Designing a minibinder against a Thermococcus HEPN AbiU2-like domain-containing protein

The binder covers a surface made of a long, mostly looped stretch of the target and the helices beside it, with exposed backbone, hydrophobic side chains and scattered charges. The target is a HEPN AbiU2-like domain-containing protein from an unclassified Thermococcus, and the sequence shown may be a single domain of it. All structures here are computed, and every verdict on binding is a prediction drawn from the modelled interface, not a measurement.

Target sequence: MIVEKQLLRMYIYELHLQARFAQYAYNQMIRSLCGLLNLSPQDDSALKETLRLEVFYNAHSFLTHVANISKILAPDKGRKRKEILEELGLLEKELEIHKARRLRNHLEHYDERLEKWFGESKAHNYADMNIMPRSAIVGIDPKDFLRNLDPETLHFMFQAEDYDLQKLKAEVDLIKERCEAWFYREDTKWIAR

Starting binder, 63 residues: MFEEMAERVRKLFAKYGMEPEIKKLADDEAQVVWGPSLHVTILAKYIDESLEDLDKILEKLSR

Modelled complex:
């Protein structure tokens, strides 16, 4: 119990830190996206490529930190750390963040994904790091689109997989707030009633 | 090979009033970029299939 309470505090501290990392990455992604979308056709090609790289670097960083939060709350399929979820008031909530772990699996097996794509693709359009609405790619094999960000909905797409970054961000914000509330309650336990 | 592929790509984009940036990666491989939206690498071997898909994308982006 006492050892488990210390471990609980350490997990909530880490959740809070991962949530802050995720927020930073998300905000940097939005800043770079806005910068990129505001460039004119005459603007420097190197600047365009740098901003595009930053968008996807930060989107990937955001999803990585979301997946880290997910692993703390649910380390294995069908296994939840119920004590942490209960302390944060999240035990009954269906969390979208768990979908981000699928991206990690795709990235860990990216070489296999590329080989499968190469064998199956008709057009061999290597379409990566695109910023297009989902409506623009309707009727085209979704496997030909690797990383794509829909700038209207902020859905991050990887082939046929779709990640709602706005919904994930809202859950990150909620988790961060719940961790801060937990720290406040723990800090005020030392104050006389 | 690159020059012929690039000319076909430019003609396709011009159909929609668009001007792509085309970078030579190899004699048979080009990177095509248009605005913030489109970023794709194409191969000369598959140019007909590539342009068919690109035509669909550009039509929808032009709306």
């Amino acid at each position: 119990m006492i050892v488990e309470k210390q471990l609980l505090r350490m997990y909530i501290y880490e959740l809070h830190l991962q949530a802050r990392f995720a927020q930073y990455a998300y905000n940097q992604m939005i800043r770079s996206l806005c910068g990129l979308l505001n460039l004119s056709p005459q603007d420097d090609s190197a600047l365009k490529e740098t901003l595009r790289l930053e968008v996807f670097y930060n989107a990937h960083s955001f999803l990585t930190h979301v997946a880290n939060i997910s692993k703390i709350l649910a380390p294995d399929k069908g296994r939840k750390r119920k004590e942490i979820l209960e302390e944060l008031g999240l035990l009954e909530k269906e969390l979208e963040i768990h979908k981000a772990r699928r991206l990690r699996n795709h990235l860990e097996h990216y070489d296999e994904r590329l080989e499968k794509w190469f064998g199956e693709s008709k057009a061999h359009n290597y379409a990566d790091m695109n910023i297009m609405p989902r409506s623009a790619i309707v009727g085209i094999d979704p496997k030909d689109f690797l990383r794509n960000l829909d700038p209207e909905t902020l859905h991050f797409m990887f082939q046929a997989e779709d990640y709602d970054l706005q919904k994930l961000k809202a859950e990150v914000d909620l988790i961060k707030e719940r961790c801060e509330a937990w720290f406040y309650r723990e800090d005020t336990k030392w104050i006389a009633r | 090979m690159f020059e012929e592929m690039a000319e076909r790509v430019r003609k396709l984009f011009a159909k929609y009033g668009m001007e792509p940036e085309i970078k030579k990666l190899a004699d048979d491989e080009a990177q095509v970029v248009w605005g913030p939206s489109l970023h794709v690498t194409i191969l000369a071997k598959y140019i007909d299939e590539s342009l068919e898909d690109l035509d669909k994308i550009l039509e929808k982006l032009s709306r």

At the start, binder residues 37 to 41 form a strand that runs along target residues N125 to M132. The loop before this strand meets target L36, L37 and R52, and the binder's second helix lies across target A123, A136, I140 and F145. Each step makes substitutions in the best binder so far, called the parent.

Step 1. Binder H39 rests against target R52 and hydrogen-bonds to the backbone of target D128. Does H39R compromise binding? Result: No, predicted binding is intact and about the same, so the parent stays. The arginine forms a salt bridge with target E49 but sits near the positive R52, and the D128 bond is gone. Gains and losses probably cancel.

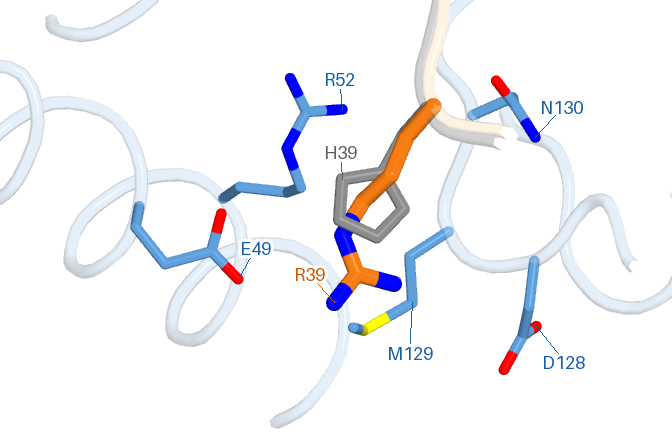
H39R near target E49, R52, D128 and N130, with the old side chain gray, the new one orange and target residues blue. Throughout, dashed lines are the polar contacts of just the one model drawn; the description keeps to bonds found in a majority of the models.

Step 2. Binder P36 touches target L36 and L37, V40 touches target N125 and A127, and I57 touches target I140 and F145. Is there any binding benefit from P36N, V40R and I57K together? Result: None. The set is a large predicted liability and is dropped. The model cannot place this variant reliably, so there are no contacts to interpret. Putting charges at hydrophobic positions may be the trouble, but no single substitution can be blamed.

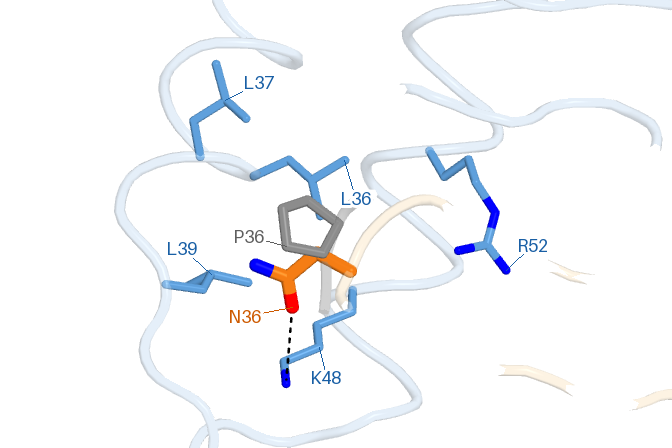
P36N, one of this step's substitutions, with target L36, L37, L39, K48 and R52.

Step 3. Besides touching target L36 and L37, binder P36 hydrogen-bonds through its backbone to target R52. Does P36N alone make this a weaker binder? Result: No, a stronger one by prediction, and it becomes the parent. The asparagine stays against target L36 and hydrogen-bonds to its backbone, which proline's side chain cannot do. Binder H39 gains a bond to target R52 and binder S50 one to target N125, while binder E21 and G35 lose bonds. The new polar contacts plausibly outweigh the losses.

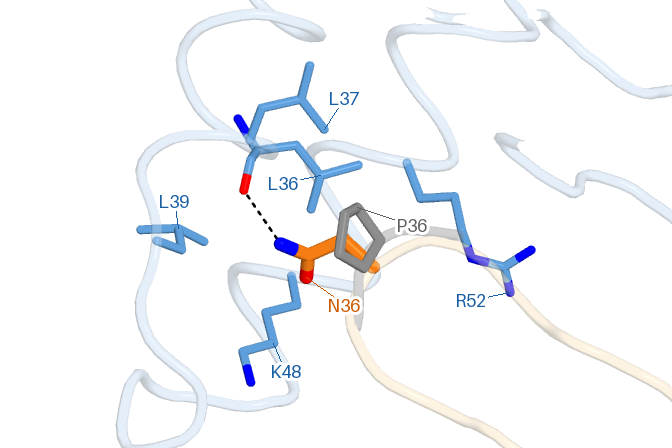
P36N with target L36, L37, L39, K48 and R52.

Step 4. Binder I42, on the strand, only grazes target H124 and N125. If I42K were made, would binding suffer? Result: Yes, predicted binding would suffer greatly, and the parent is kept. No dependable bound arrangement emerges. Such slight target contact does not explain the loss; perhaps the isoleucine supports the binder's own fold in a way a charged lysine cannot.

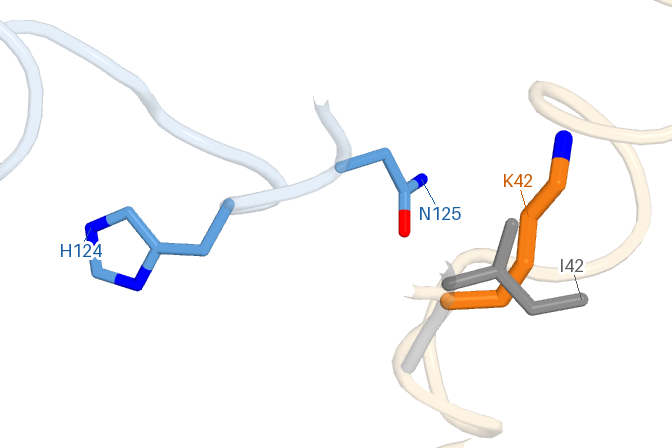
I42K with target H124 and N125.

Step 5. Binder Y46 sits in a loop and leans on target H124. Does Y46S compromise binding? Result: Yes, modelled binding is compromised, so tyrosine stays. Serine touches target A123 and hydrogen-bonds to its backbone but gives up H124, and binder S50 loses its backbone bond to target N125. A small polar group seems a poor exchange for the ring.

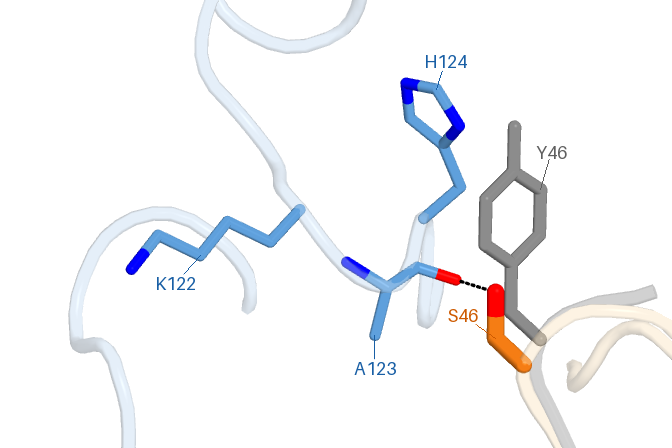
Y46S with target K122, A123 and H124.

Step 6. Binder L38 and L61 both contact target M132, with L61 also reaching target A136, while binder D53 lies against target I140 near D144. Is there any benefit from L38R, D53E and L61M? Result: None. They are computed to be a severe liability and are discarded. R38 and M61 keep the old partners, and E53 bonds to target N125 but sits near both target D141 and D144. Binder I57 also loses target I140. Charge repulsion and poorer hydrophobic cover may outweigh the contacts gained, though the substitutions' effects cannot be separated.

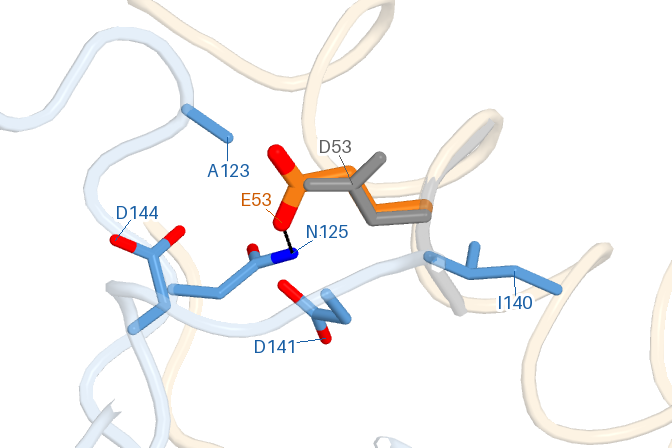
D53E with target A123, N125, I140, D141 and D144.

Step 7. Binder S50, in the second helix, hydrogen-bonds to target N125 through both side chain and backbone. Does S50P make this a weaker binder? Result: Yes, it is predicted to be weaker, and serine remains. Proline touches target A123 and N125 but has neither a hydroxyl nor a backbone NH. The missing hydrogen bonds are the likely cost.

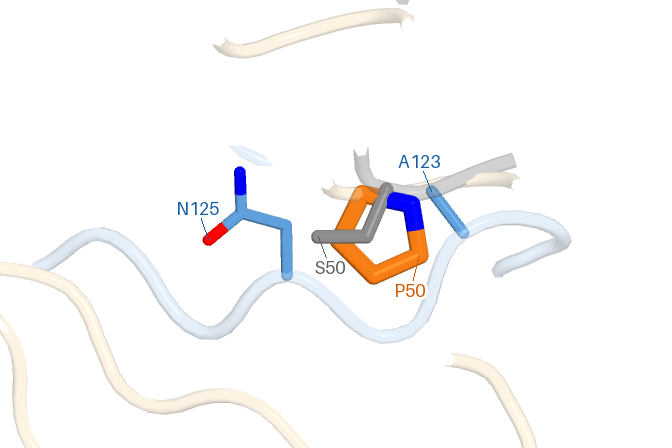
S50P with target A123 and N125.

Step 8. Binder V40 fits against target N125 and A127 from the middle of the strand. If V40P were made, would binding suffer? Result: Yes, it is expected to suffer, so the parent stands. Proline makes only glancing contact with target N125, Y126 and A127. Its ring probably suits the extended strand less well than the branched valine does.

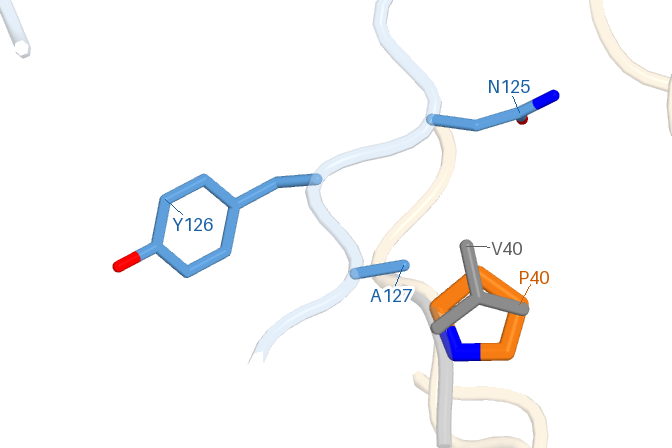
V40P with target N125, Y126 and A127.

Step 9. The ring of binder Y46 lies against target H124. Does Y46D compromise binding? Result: Yes, the prediction is for weaker binding, and the substitution is set aside. Aspartate touches target A123 instead of H124. As with serine, the side chain is probably too short to replace the aromatic surface.

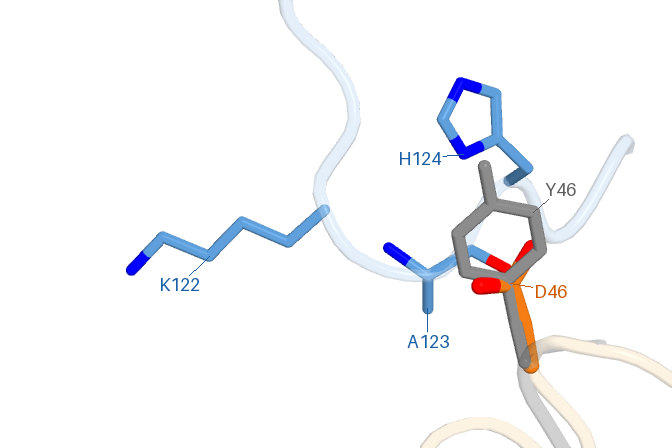
Y46D with target K122, A123 and H124.

Step 10. Binder Y46, the neighbour of target H124, also carries a hydroxyl. Is there any benefit from Y46F, which removes it? Result: No predicted benefit and no harm, so the parent is unchanged. Phenylalanine contacts target A123 and H124. Binder S50 loses its backbone bond to target N125 here too, as it does with serine and aspartate, which suggests that the ring's contact is what separates these outcomes.

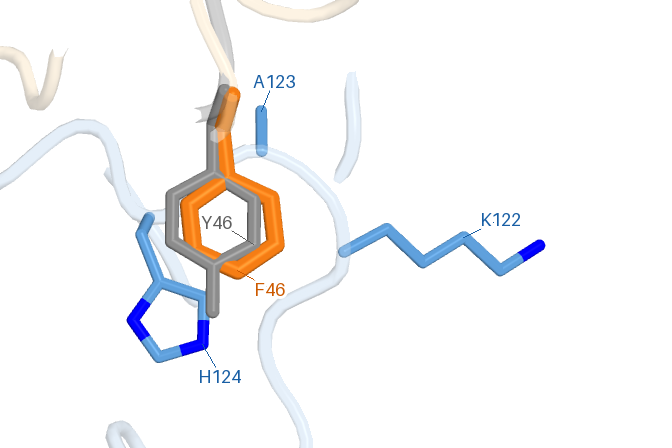
Y46F with target K122, A123 and H124.

Step 11. In the current parent, binder H39 both touches and hydrogen-bonds to target R52. Does H39K make this a weaker binder? Result: No, computed binding is essentially unchanged, and histidine is retained. Lysine trades the R52 hydrogen bond for a salt bridge with target E49 and keeps the backbone bond to target N130. As with arginine, the exchange appears even.

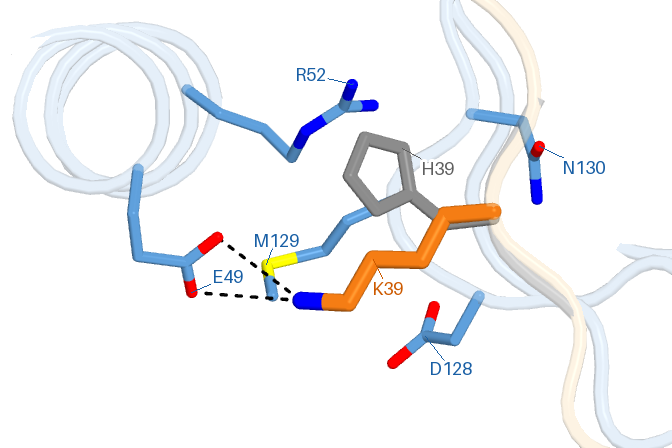
H39K with target E49, R52, D128 and N130.

Step 12. Along the binder's second helix, L54 just brushes target N125, K60 meets target A136 and the V138 backbone, and L61 covers target M132 and A136. If L54K, K60L and L61R were made, would binding suffer? Result: Yes, badly according to the model, and none is kept. The variant has no trustworthy placement on the target. Reversing the pattern of hydrophobic and charged residues may upset the way the helix packs.

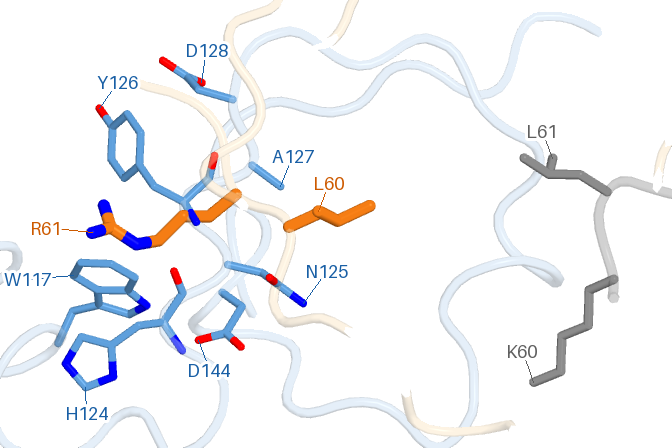
K60L and L61R, with the variant laid onto the parent's pose, and target W117, H124 to D128 and D144.

Step 13. Binder K60 rests on target A136 and hydrogen-bonds to the backbone of target V138. Does K60R compromise binding? Result: It doesn't; it strengthens predicted binding and joins P36N in the parent. Arginine keeps those contacts, adds a bond to the target A136 backbone and reaches target I140. Its broad guanidinium group likely spans neighbouring backbone carbonyls better than lysine's amine.

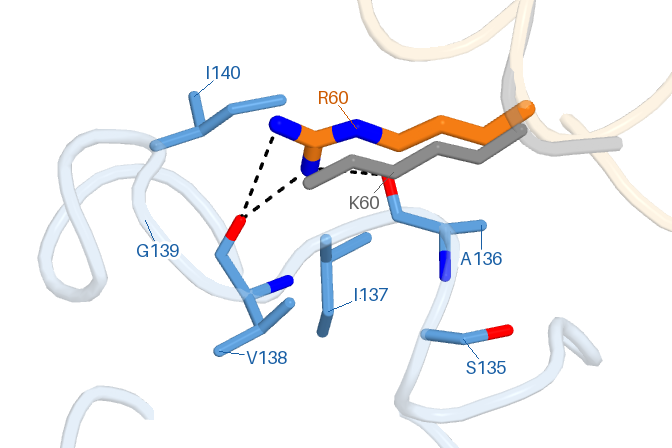
K60R with target S135, A136, V138 and I140.

Step 14. Binder L38 contacts target M132, I42 skims target H124 and N125, and D53 lies against target I140. Is there any benefit from L38T, I42L and D53I? Result: None. The combination is a predicted liability and is left behind. The binder settles in a different pose, with I53 against target A127, M132, I137 and F145, and L42 against target I137, while T38 has no lasting partner. The shift or the lost leucine contact may offset the new hydrophobic packing.

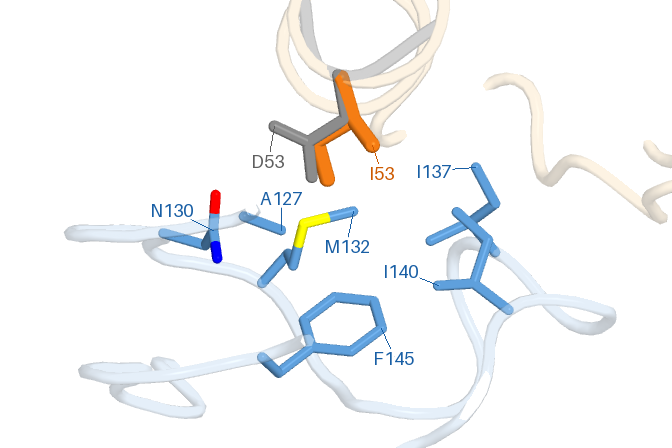
D53I, with the parent laid onto the new pose, and target A127, M132, I137, I140 and F145.

Step 15. Binder N36 touches target L36 and bonds to its backbone. Does the reversion N36P make this a weaker binder? Result: Yes, weaker in the model, so asparagine stays. Proline recovers target L37, and binder E21 forms a salt bridge with target K48, but the L36 backbone bond and binder H39's bond to target R52 disappear. This mirrors step 3 and supports the same explanation.

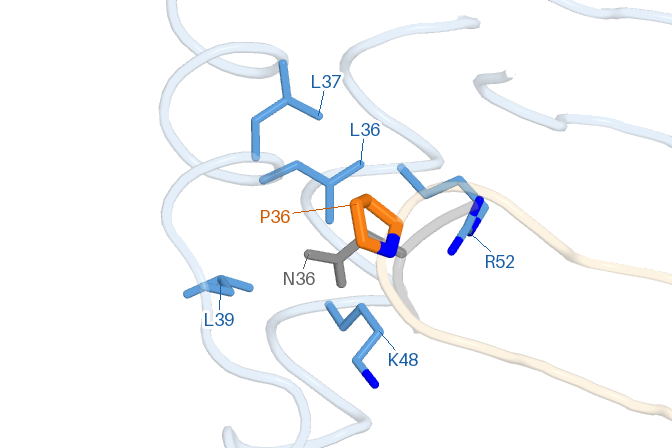
N36P with target L36, L37, L39, K48 and R52.

Step 16. Binder T41 pairs backbone to backbone with target Y126, binder E49 touches target A123, and binder I57 sits on target I140 and F145. If T41I, E49R and I57R were made, would binding suffer? Result: No, predicted binding would actually improve, and all three enter the parent. I41 preserves the pairing, and R49 adds contact with target K122 despite their like charges. R57 still covers I140 and F145 while bonding to the backbone of target A136, I140 and D141, and binder R60 shifts a bond from target A136 to S135. Arginine's long stem and polar tip seem well suited to position 57, but the credit belongs to the set.

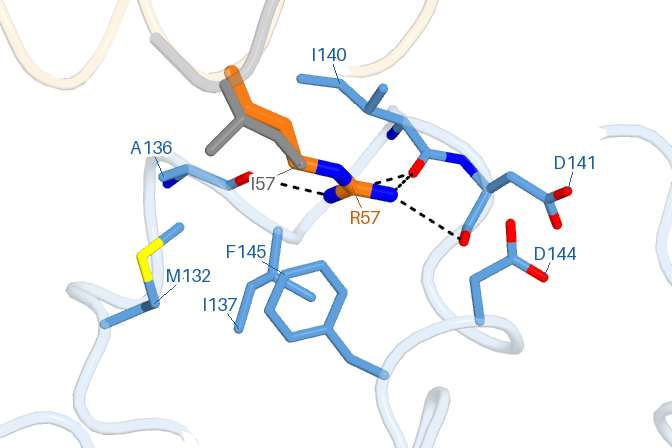
I57R with target A136, I140, D141, D144 and F145.

Step 17. Binder N36 bonds to the target L36 backbone, H39 bonds to target R52, and D53 touches target I140. Do N36P, H39V and D53E compromise binding? Result: Yes, predicted binding is heavily compromised, and the parent stays. P36 and V39 still touch their neighbours but lose those hydrogen bonds, and E53 leaves I140 for target A123 and N125. Step 15 suggests that N36P accounts for part of the loss; the shares of the others are unknown.

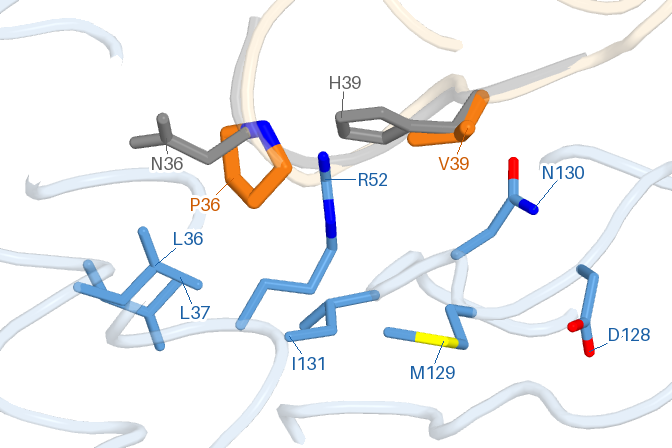
H39V and N36P with target L36, L37, R52, D128 and N130.

The best design is the one from step 16, carrying P36N, T41I, E49R, I57R and K60R. It is predicted to bind far better than the starting design, and its interface is modelled with confidence.

Final sequence: MFEEMAERVRKLFAKYGMEPEIKKLADDEAQVVWGNSLHVIILAKYIDRSLEDLDKRLERLSR

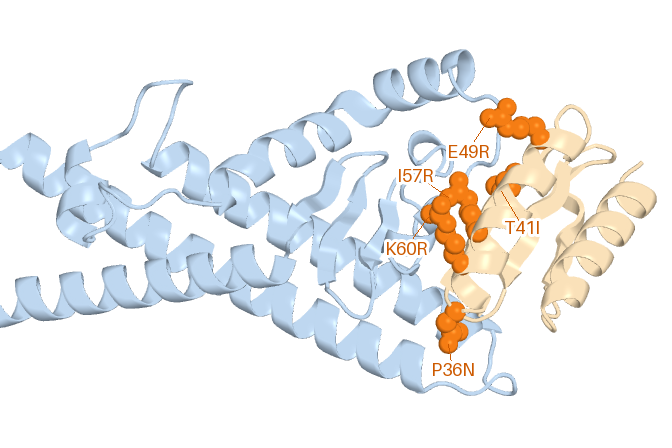
The whole final complex, with the target pale blue, the binder pale orange and side chains that differ from the start as orange spheres.

The predictions favor a binder that satisfies this target's exposed backbone while covering its hydrophobic side chains. The binder strand pairs with target I131 and Y126 through positions 37 and 41, with leucine at 38 against target M132 and valine at 40 against target A127. Position 39 accepts histidine, lysine or arginine. Around the strand, the favored choices are asparagine at 36 for the target L36 backbone, an aromatic ring at 46 for target H124, and serine at 50 for target N125. On the helix, arginine at 60 reaches the target backbone around V138, and leucine at 61 covers target M132. Arginine at 57 combines packing with hydrogen bonding, though its support comes only alongside binder I41 and R49.

The predictions disfavor proline at binder positions 36, 40 and 50, small polar residues at 46, and lysine at 42, even though that position hardly meets the target. Combinations that put charges at 38, 40, 54 or 61, or glutamate at 53 near the target's acidic D141 and D144, also fare poorly, although none of those substitutions is tested alone.